Scientist: Hydroxymyristoyl-ACP dehydratase from Streptomyces presents a site where greasy side chains lie beside arginines and exposed backbone. How does a 70-residue minibinder cover the first without stranding the polar groups away from water?

The target is: MLEFAPGSHAVAVRNIPGTHAWFSTHFPRRPVLPGVLLLQDMAELASLVCGDDLRHWRLSSVRTMRFRHFVGPGDQVELTVHVTRRTAGSCEVRAEARVEGRTVATARRLVLTAREAS

The starting binder is: GPLTLDITMYKDEEGRVVIDVRPDPNSPYIIRFYALDPKDSDLESVEDLLVNGFPGQEVDLNFIVEYEEQ

Predicted structure:
Amino acid sequence: MLEFAPGSHAVAVRNIPGTHAWFSTHFPRRPVLPGVLLLQDMAELASLVCGDDLRHWRLSSVRTMRFRHFVGPGDQVELTVHVTRRTAGSCEVRAEARVEGRTVATARRLVLTAREAS
Amino acid sequence: GPLTLDITMYKDEEGRVVIDVRPDPNSPYIIRFYALDPKDSDLESVEDLLVNGFPGQEVDLNFIVEYEEQ
Repeated sequence: MLEFAPGSHAVAVRNIPGTHAWFSTHFPRRPVLPGVLLLQDMAELASLVCGDDLRHWRLSSVRTMRFRHFVGPGDQVELTVHVTRRTAGSCEVRAEARVEGRTVATARRLVLTAREAS
Repeated sequence: GPLTLDITMYKDEEGRVVIDVRPDPNSPYIIRFYALDPKDSDLESVEDLLVNGFPGQEVDLNFIVEYEEQ
């Protein structure tokens, strides 16, 4: 976690394994990270920013998801989420993923809803 | 392995594009993404954007997300 401002924003880094055999044997055309994994990473970071000790926050919808560049083995992905709207049971964030200063993916609106902690 | 995520993409009985994500082999649930209003969706196009991460298309991909217990 590079930055963490609860209720506001967060910045985190995820390193993509450079030597994982899965990339060399399961992507014969090119070794790329599936975009849904980036979305999941964004949602997890958003859950931390939206969350508190009392309730779990889970991704409930996504709008305007776009992929701009491939992410591959050895990349270091910087994830940024910003809260754009918060209610008692709903938290809306925008998210961005960057590699070496380039934006590789964006989500304009991730909506998370609160659930009671089990 | 370090990538324990399992991703399955298919169309349901209503023709909706669905992506199931299992966070790890022992997860008590799967995360199910239902594509809403997928005007350009066929399985290959959605797979290119969400599974393969191909760049260059701005698509208004909207999802409802559910957690389904195993």

Colleague: The structures and outcomes we discuss are a model's predictions, plausible but unmeasured. Mutations are always in the binder, and the residues they touch are the target's.

Scientist: The first round is L5I+I7Y. Loop residue Leu5 touches target Leu37, and Ile7, on the first strand, covers Pro34, Val36 and Leu37. Is predicted binding better or worse?

Colleague: Neither; it is predicted to be about the same, so the start remains the current lead. Ile5 reaches Pro34 and Leu37, perhaps offsetting Tyr7's lack of lasting contact.

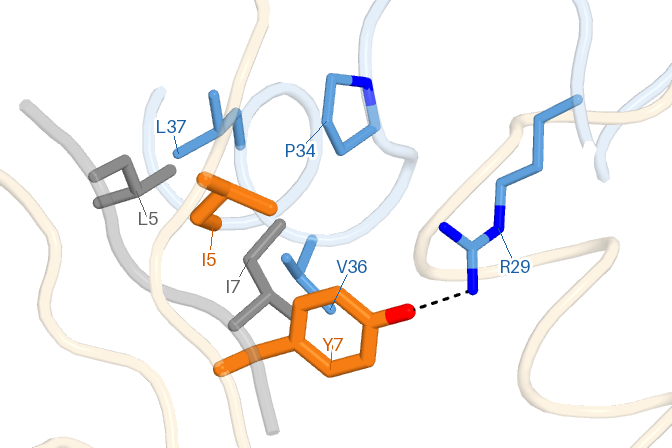
L5I+I7Y near target Pro34, Val36 and Leu37, with the old binder overlaid on the new pose, old side chains gray, new ones orange and target residues blue. Here and below, any dashes link polar atoms that lie close in one sampled model; a bond that most other predictions lack is treated as absent in the text.

Scientist: How does F33Y+L49Q+L50F+L61V compare? Strand residue Phe33 touches target Leu39. Helix residues Leu49 and Leu50 meet Phe67, with Leu50 also backbone-bonded to Gly35 and Val36. Loop residue Leu61 pairs with Thr64.

Colleague: It far outperforms the start in the model and becomes the lead. Tyr33 adds a hydrogen bond to target Gln40, Gln49 bonds to the Gly35 and Phe67 backbones, and Phe50 adds packing against Val36, Leu39 and Met65. Val61 makes little contact. Satisfying polar groups while covering more greasy surface probably helps, though no mutation is isolated.

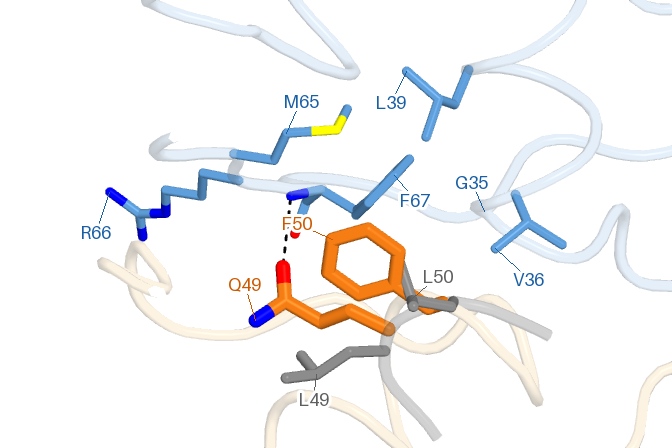
L50F+L49Q with target Gly35, Val36, Leu39, Met65 and Phe67.

Scientist: Does E58K+V59Y improve modelled binding? In the loop after the helix, Glu58 forms a salt bridge with target Arg108, and Val59 pairs with Met65's backbone.

Colleague: No, predicted binding is far worse. Both interactions vanish, and lysine plausibly suffers among the target's arginines.

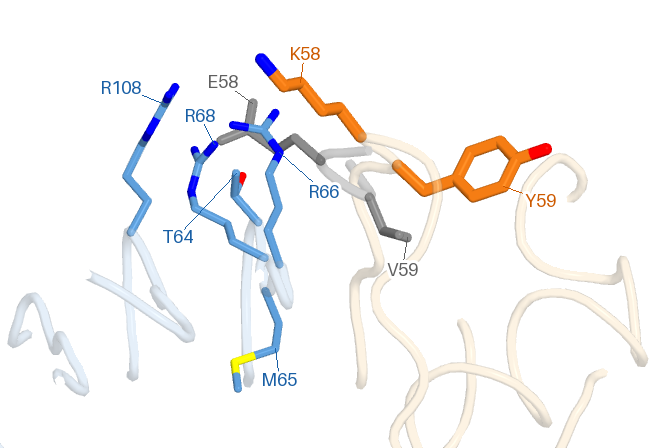
E58K+V59Y with target Met65, Arg66 and Arg108.

Scientist: Is D6I+N52S+D60T expected to be stronger or weaker? Strand residue Asp6 grazes target Trp22, helix residue Asn52 bonds through its backbone to His26, and loop residue Asp60 engages Arg63 and Thr64.

Colleague: Much weaker, by prediction. The model cannot place the binder reliably, so blaming the removal of Asp60's salt bridge is only a guess.

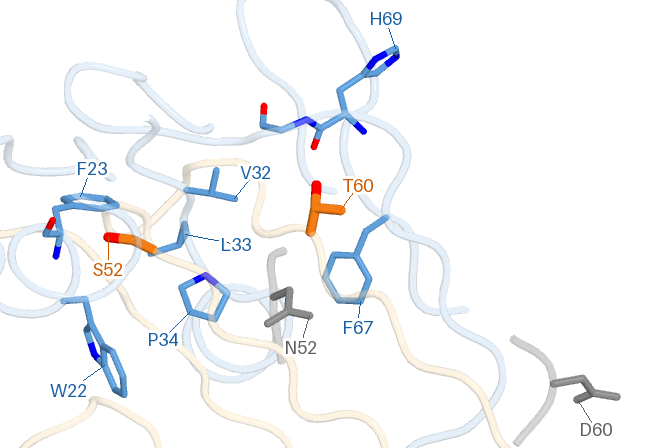
N52S+D60T laid onto the earlier pose, with target Trp22, Pro34 and Phe67.

Scientist: Judge I7A+Q49L: does predicted binding drop? Ile7 now covers target Trp22, Pro34, Val36 and Leu37, while Gln49 holds Gly35 and Phe67.

Colleague: Yes, computed binding drops sharply. Ala7 is probably too short to reach, and Leu49 has no amide to bond to Phe67's backbone.

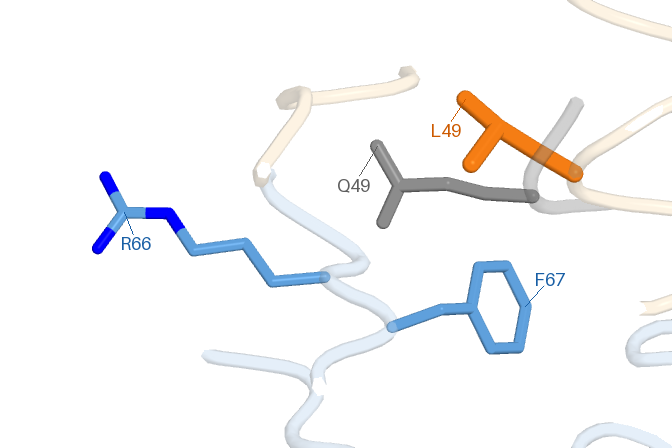
Q49L with target Arg66 and Phe67.

Scientist: I'm considering ordering Q49M+Q57R+F63M. Besides Gln49, it replaces loop residue Gln57, which skims target Met65 and Arg66, and Phe63, on the last strand, paired with Val62. Better or worse?

Colleague: Worse; predicted binding drops. Met63 keeps its contacts. Met49 still rests on Phe67 but loses the hydrogen bond to it, a possible cause.

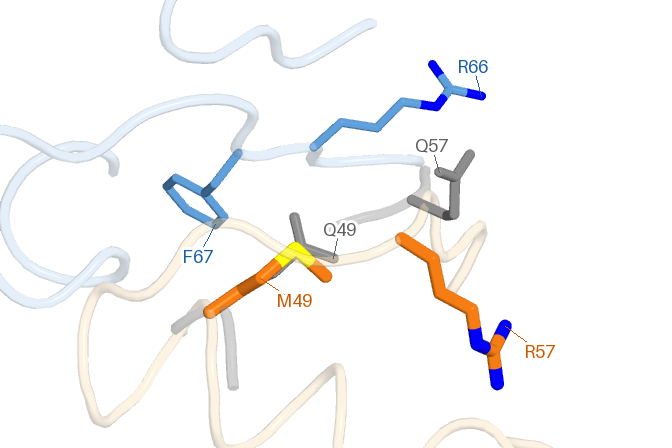
Q49M+Q57R with target Arg66 and Phe67.

Scientist: How does L3Q+D60E compare? Loop residue Leu3 touches target Ala21, and Asp60 holds Arg63 and Thr64.

Colleague: It falls short of the lead in the model. Gln3 only brushes Ala21, and Glu60 loses both partners, suggesting that length matters there alongside charge.

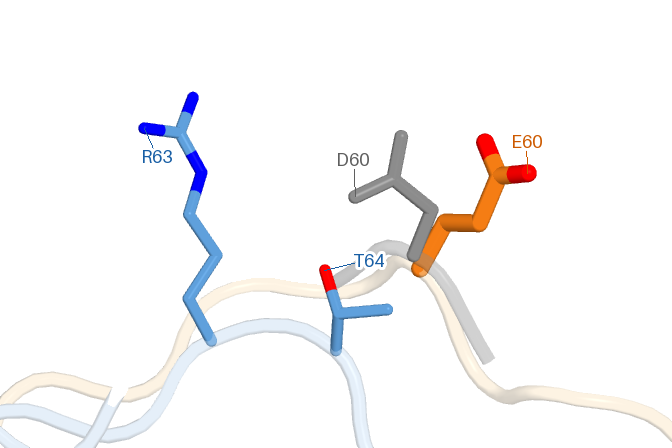
D60E with target Arg63 and Thr64.

Scientist: Does Q49L+V51A help? Gln49 bonds to target Phe67, while Val51, in the same helix, hardly reaches His26 and Pro34.

Colleague: No, it is expected to bind far worse. No dependable pose emerges, although the missing amide is again a suspect.

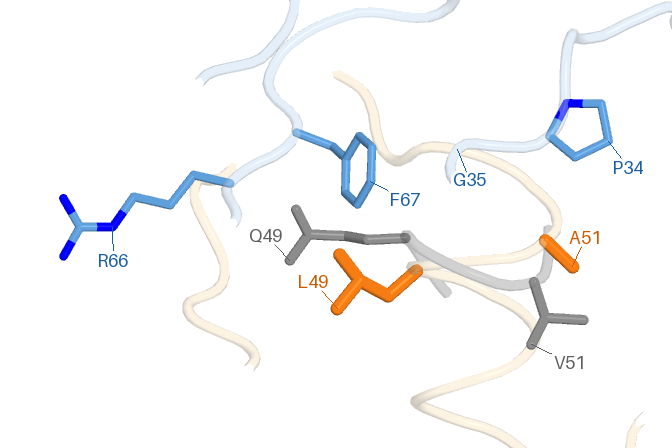
Q49L+V51A with target Pro34, Gly35 and Phe67.

Scientist: Is I7L+Q49Y predicted to be stronger or weaker? Ile7 sits on the target's greasy patch around Val36, and Gln49 against Phe67.

Colleague: Far weaker, as modelled. Leu7 leaves the patch and Tyr49 scarcely meets Phe67. Shape may matter at either position.

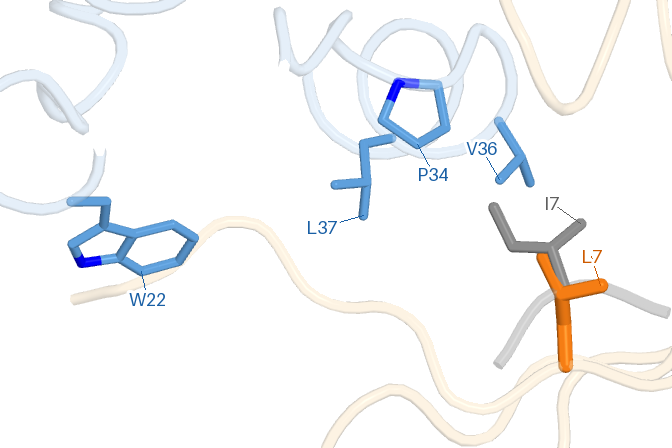
I7L with target Trp22, Pro34, Val36 and Leu37.

Scientist: Does computed binding drop with I7P+Q49N+F50L+G56D? Along with those two positions, it changes Phe50, against target Val36, Leu39, Met65 and Phe67, and loop residue Gly56, backbone-bonded to Arg66 and Phe67.

Colleague: Yes, predicted binding falls steeply. Pro7 covers less, Asn49 misses the Phe67 bond, Leu50 gives up Leu39 and Met65, and Asp56 disengages. Any of these could contribute.

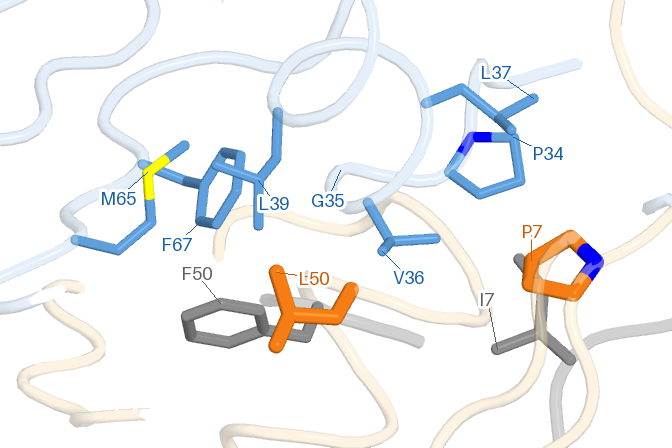
F50L+I7P with target Pro34, Val36, Leu39, Met65 and Phe67.

Scientist: Is I19Q+Q49V+F63H+I64V better or worse? Gln49 bonds to target Phe67. On the strands, Ile19 has no regular partner, Phe63 lies on Val62, and Ile64 skims Ser60 and Ser61.

Colleague: Much worse, the model predicts. The binder's placement is too uncertain for contacts to explain why.

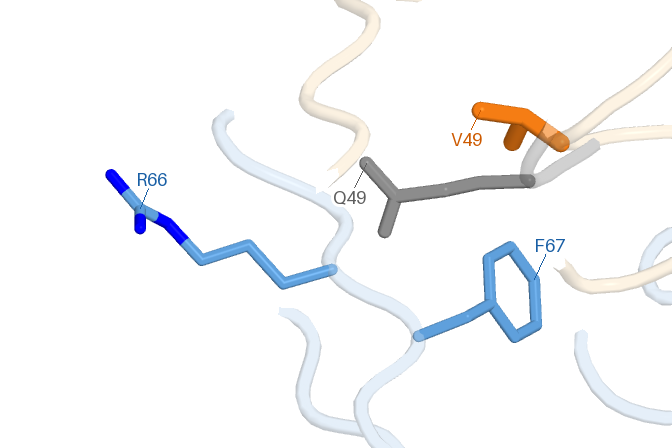
Q49V with target Arg66 and Phe67.

Scientist: How does D6L+P23K+I31R+V51I compare? Strand residue Ile31 rests on target Gln40. Asp6, loop residue Pro23 and Val51 only graze Trp22, Gln40 and Pro34, respectively.

Colleague: Its computed affinity falls far short. Arg31 still meets Gln40 and the others remain peripheral. Contacts with target Trp22, His26 and Val62 disappear elsewhere, hinting at an indirect effect.

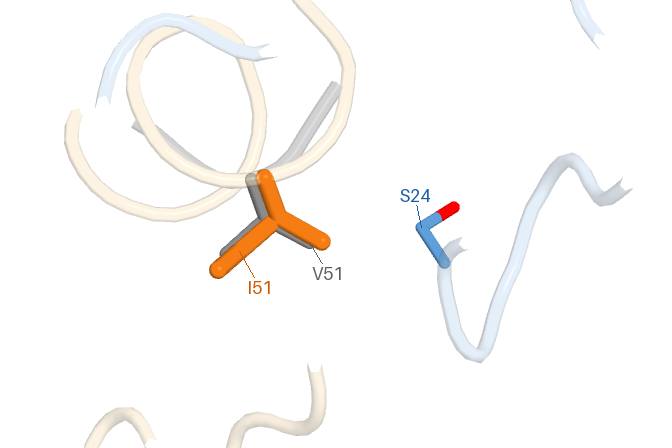
V51I with target Ser24.

Scientist: Does L5P+I31T improve modelled binding? Leu5 now lies against target His20, Ala21 and Trp22, and Ile31 against Gln40.

Colleague: Yes, predicted binding goes up, and this becomes the lead. Pro5 settles on Leu37, Thr31 eases off Gln40, and binder Tyr67 gains a hydrogen bond to target Leu59's backbone. Proline may stiffen the loop, but either mutation could be responsible.

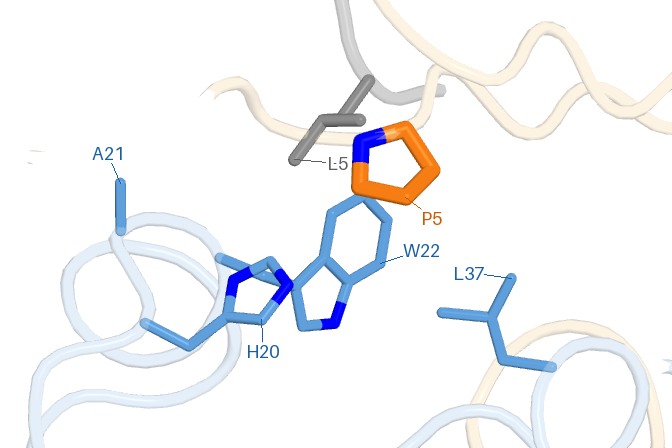
L5P with target His20, Ala21, Trp22 and Leu37.

Scientist: Is T31S+F54L expected to be stronger or weaker? Thr31 brushes target Gln40, and loop residue Phe54 meets Phe27 and Phe70.

Colleague: Much weaker in the model. Ser31 changes little, but Leu54 loses both aromatic partners, the likelier cause.

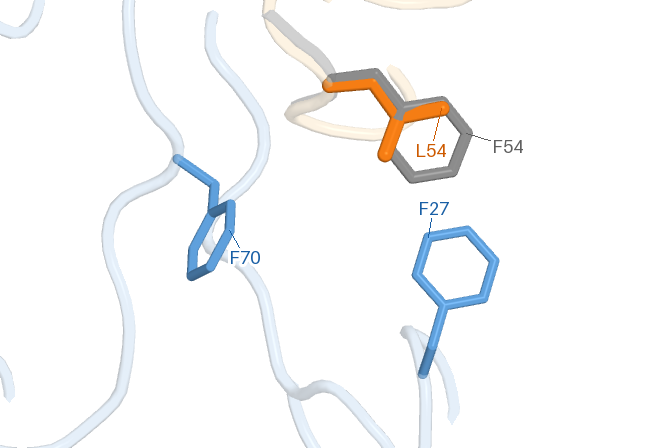
F54L with target Phe27 and Phe70.

Scientist: Judge E58R+I64L: does computed binding drop? Glu58 pairs with target Arg108, and Ile64 skims Ser60 and Ser61.

Colleague: Yes, a large drop is predicted. Leu64 stays marginal, while Arg58 loses the salt bridge and hydrogen bonds fail elsewhere. Charge repulsion again seems plausible.

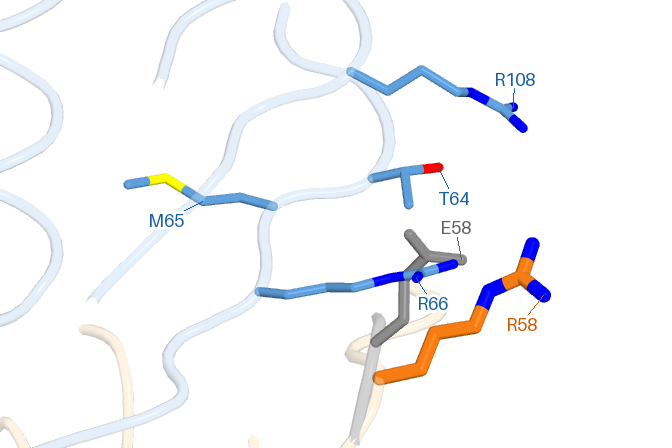
E58R with target Thr64, Arg66 and Arg108.

Scientist: Is P2K+E58Y+N62F predicted to bind better or worse? Pro2, near the terminus, grazes target His20 and Ala21. Glu58 touches Thr64, Arg66 and Arg108, and strand residue Asn62 hydrogen-bonds to Arg63.

Colleague: Worse; modelled binding declines. Lys2 finds no partner. Tyr58 and Phe62 pack against the target, but apparently cannot make up for the lost salt bridge to Arg108.

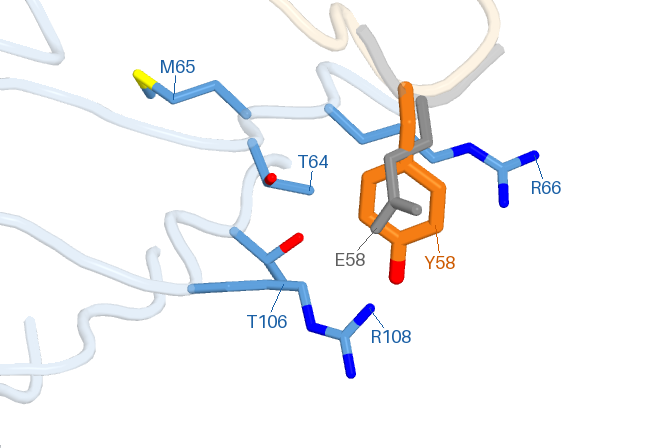
E58Y with target Thr64, Arg66 and Arg108.

Scientist: How does I7Y+Y33E+Q57R compare? Ile7 covers the target's Val36 patch, Tyr33 touches Val36 and Leu39 and bonds to Gln40, and Gln57 grazes Arg66.

Colleague: It is predicted to fall far short, with no trustworthy pose. Since I7Y is tolerated alongside L5I in the starting binder, Glu33's charge beside greasy residues is a reasonable suspect.

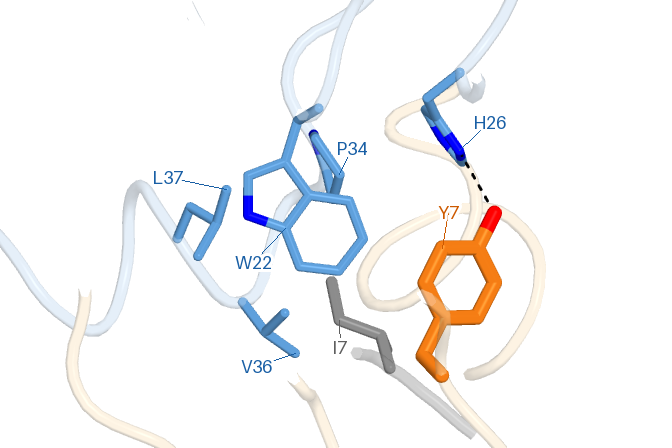
I7Y with target Trp22, Pro34, Val36 and Leu37.

Scientist: Does L36E+F50L+N62H improve predicted binding? Binder Leu36, in a loop, has no lasting contact. Phe50 covers target Val36, Leu39, Met65 and Phe67, and Asn62 bonds to Arg63.

Colleague: Yes, computed binding rises, making this the lead. Glu36 stays clear of the target, Leu50 keeps all but Leu39, His62 lies against Ser61 and Arg63, and binder Phe63 gains target Met65. A snugger strand may help, but the contacts don't settle it.

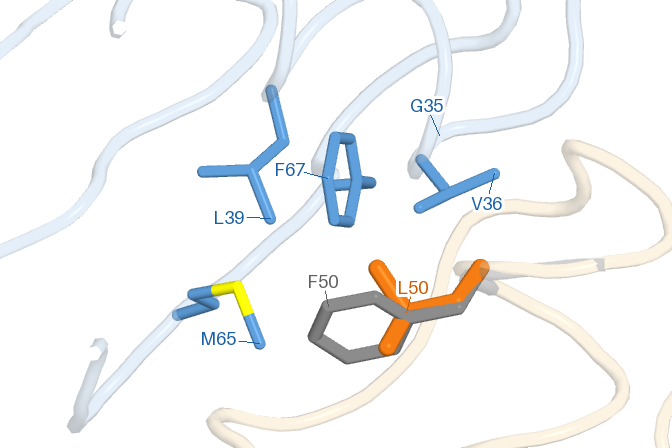
F50L with target Val36, Leu39, Met65 and Phe67.

Scientist: Which design comes out best overall?

Colleague: That one, predicted to bind far better than the start. It carries L5P+I31T+F33Y+L36E+L49Q+L61V+N62H, with position 50 back at leucine.

Its sequence is: GPLTPDITMYKDEEGRVVIDVRPDPNSPYITRYYAEDPKDSDLESVEDQLVNGFPGQEVDVHFIVEYEEQ

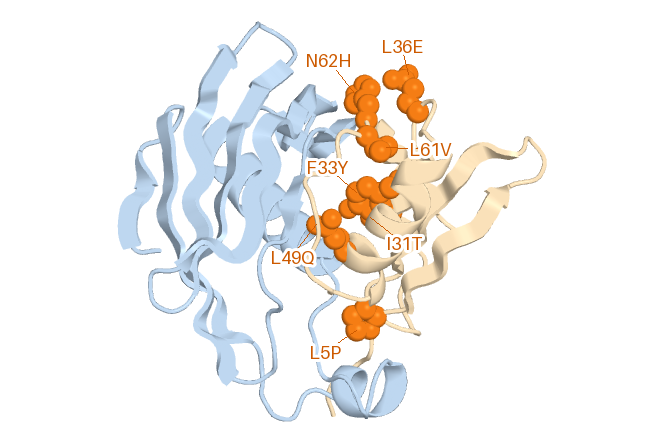
The final complex, with the target pale blue, the binder pale orange and side chains that differ from the start as orange spheres.

Scientist: So what does this target want from a binder?

Colleague: The predictions favor hydrophobic cover over target Pro34, Val36 and Leu37, supplied by binder Ile7 and Pro5, with leucine or phenylalanine at binder position 50 against Met65 and Phe67. Beside that packing, they favor well-placed hydrogen bonds: binder Gln49 to Phe67's backbone, and Tyr33 to Gln40.

Along the target's exposed strand, they favor backbone pairing through binder Gly56, Val59, Phe63 and Val65, with the acids Glu58 and Asp60 facing target Arg108 and Arg63. Keeping binder Phe54 also looks prudent, although its aromatic contacts are not evident in the final complex.

They disfavor positive charge at binder position 58, replacing Gln49 or Asp60, and leaving the greasy patch uncovered. Because the mutations come in groups, each preference remains an inference.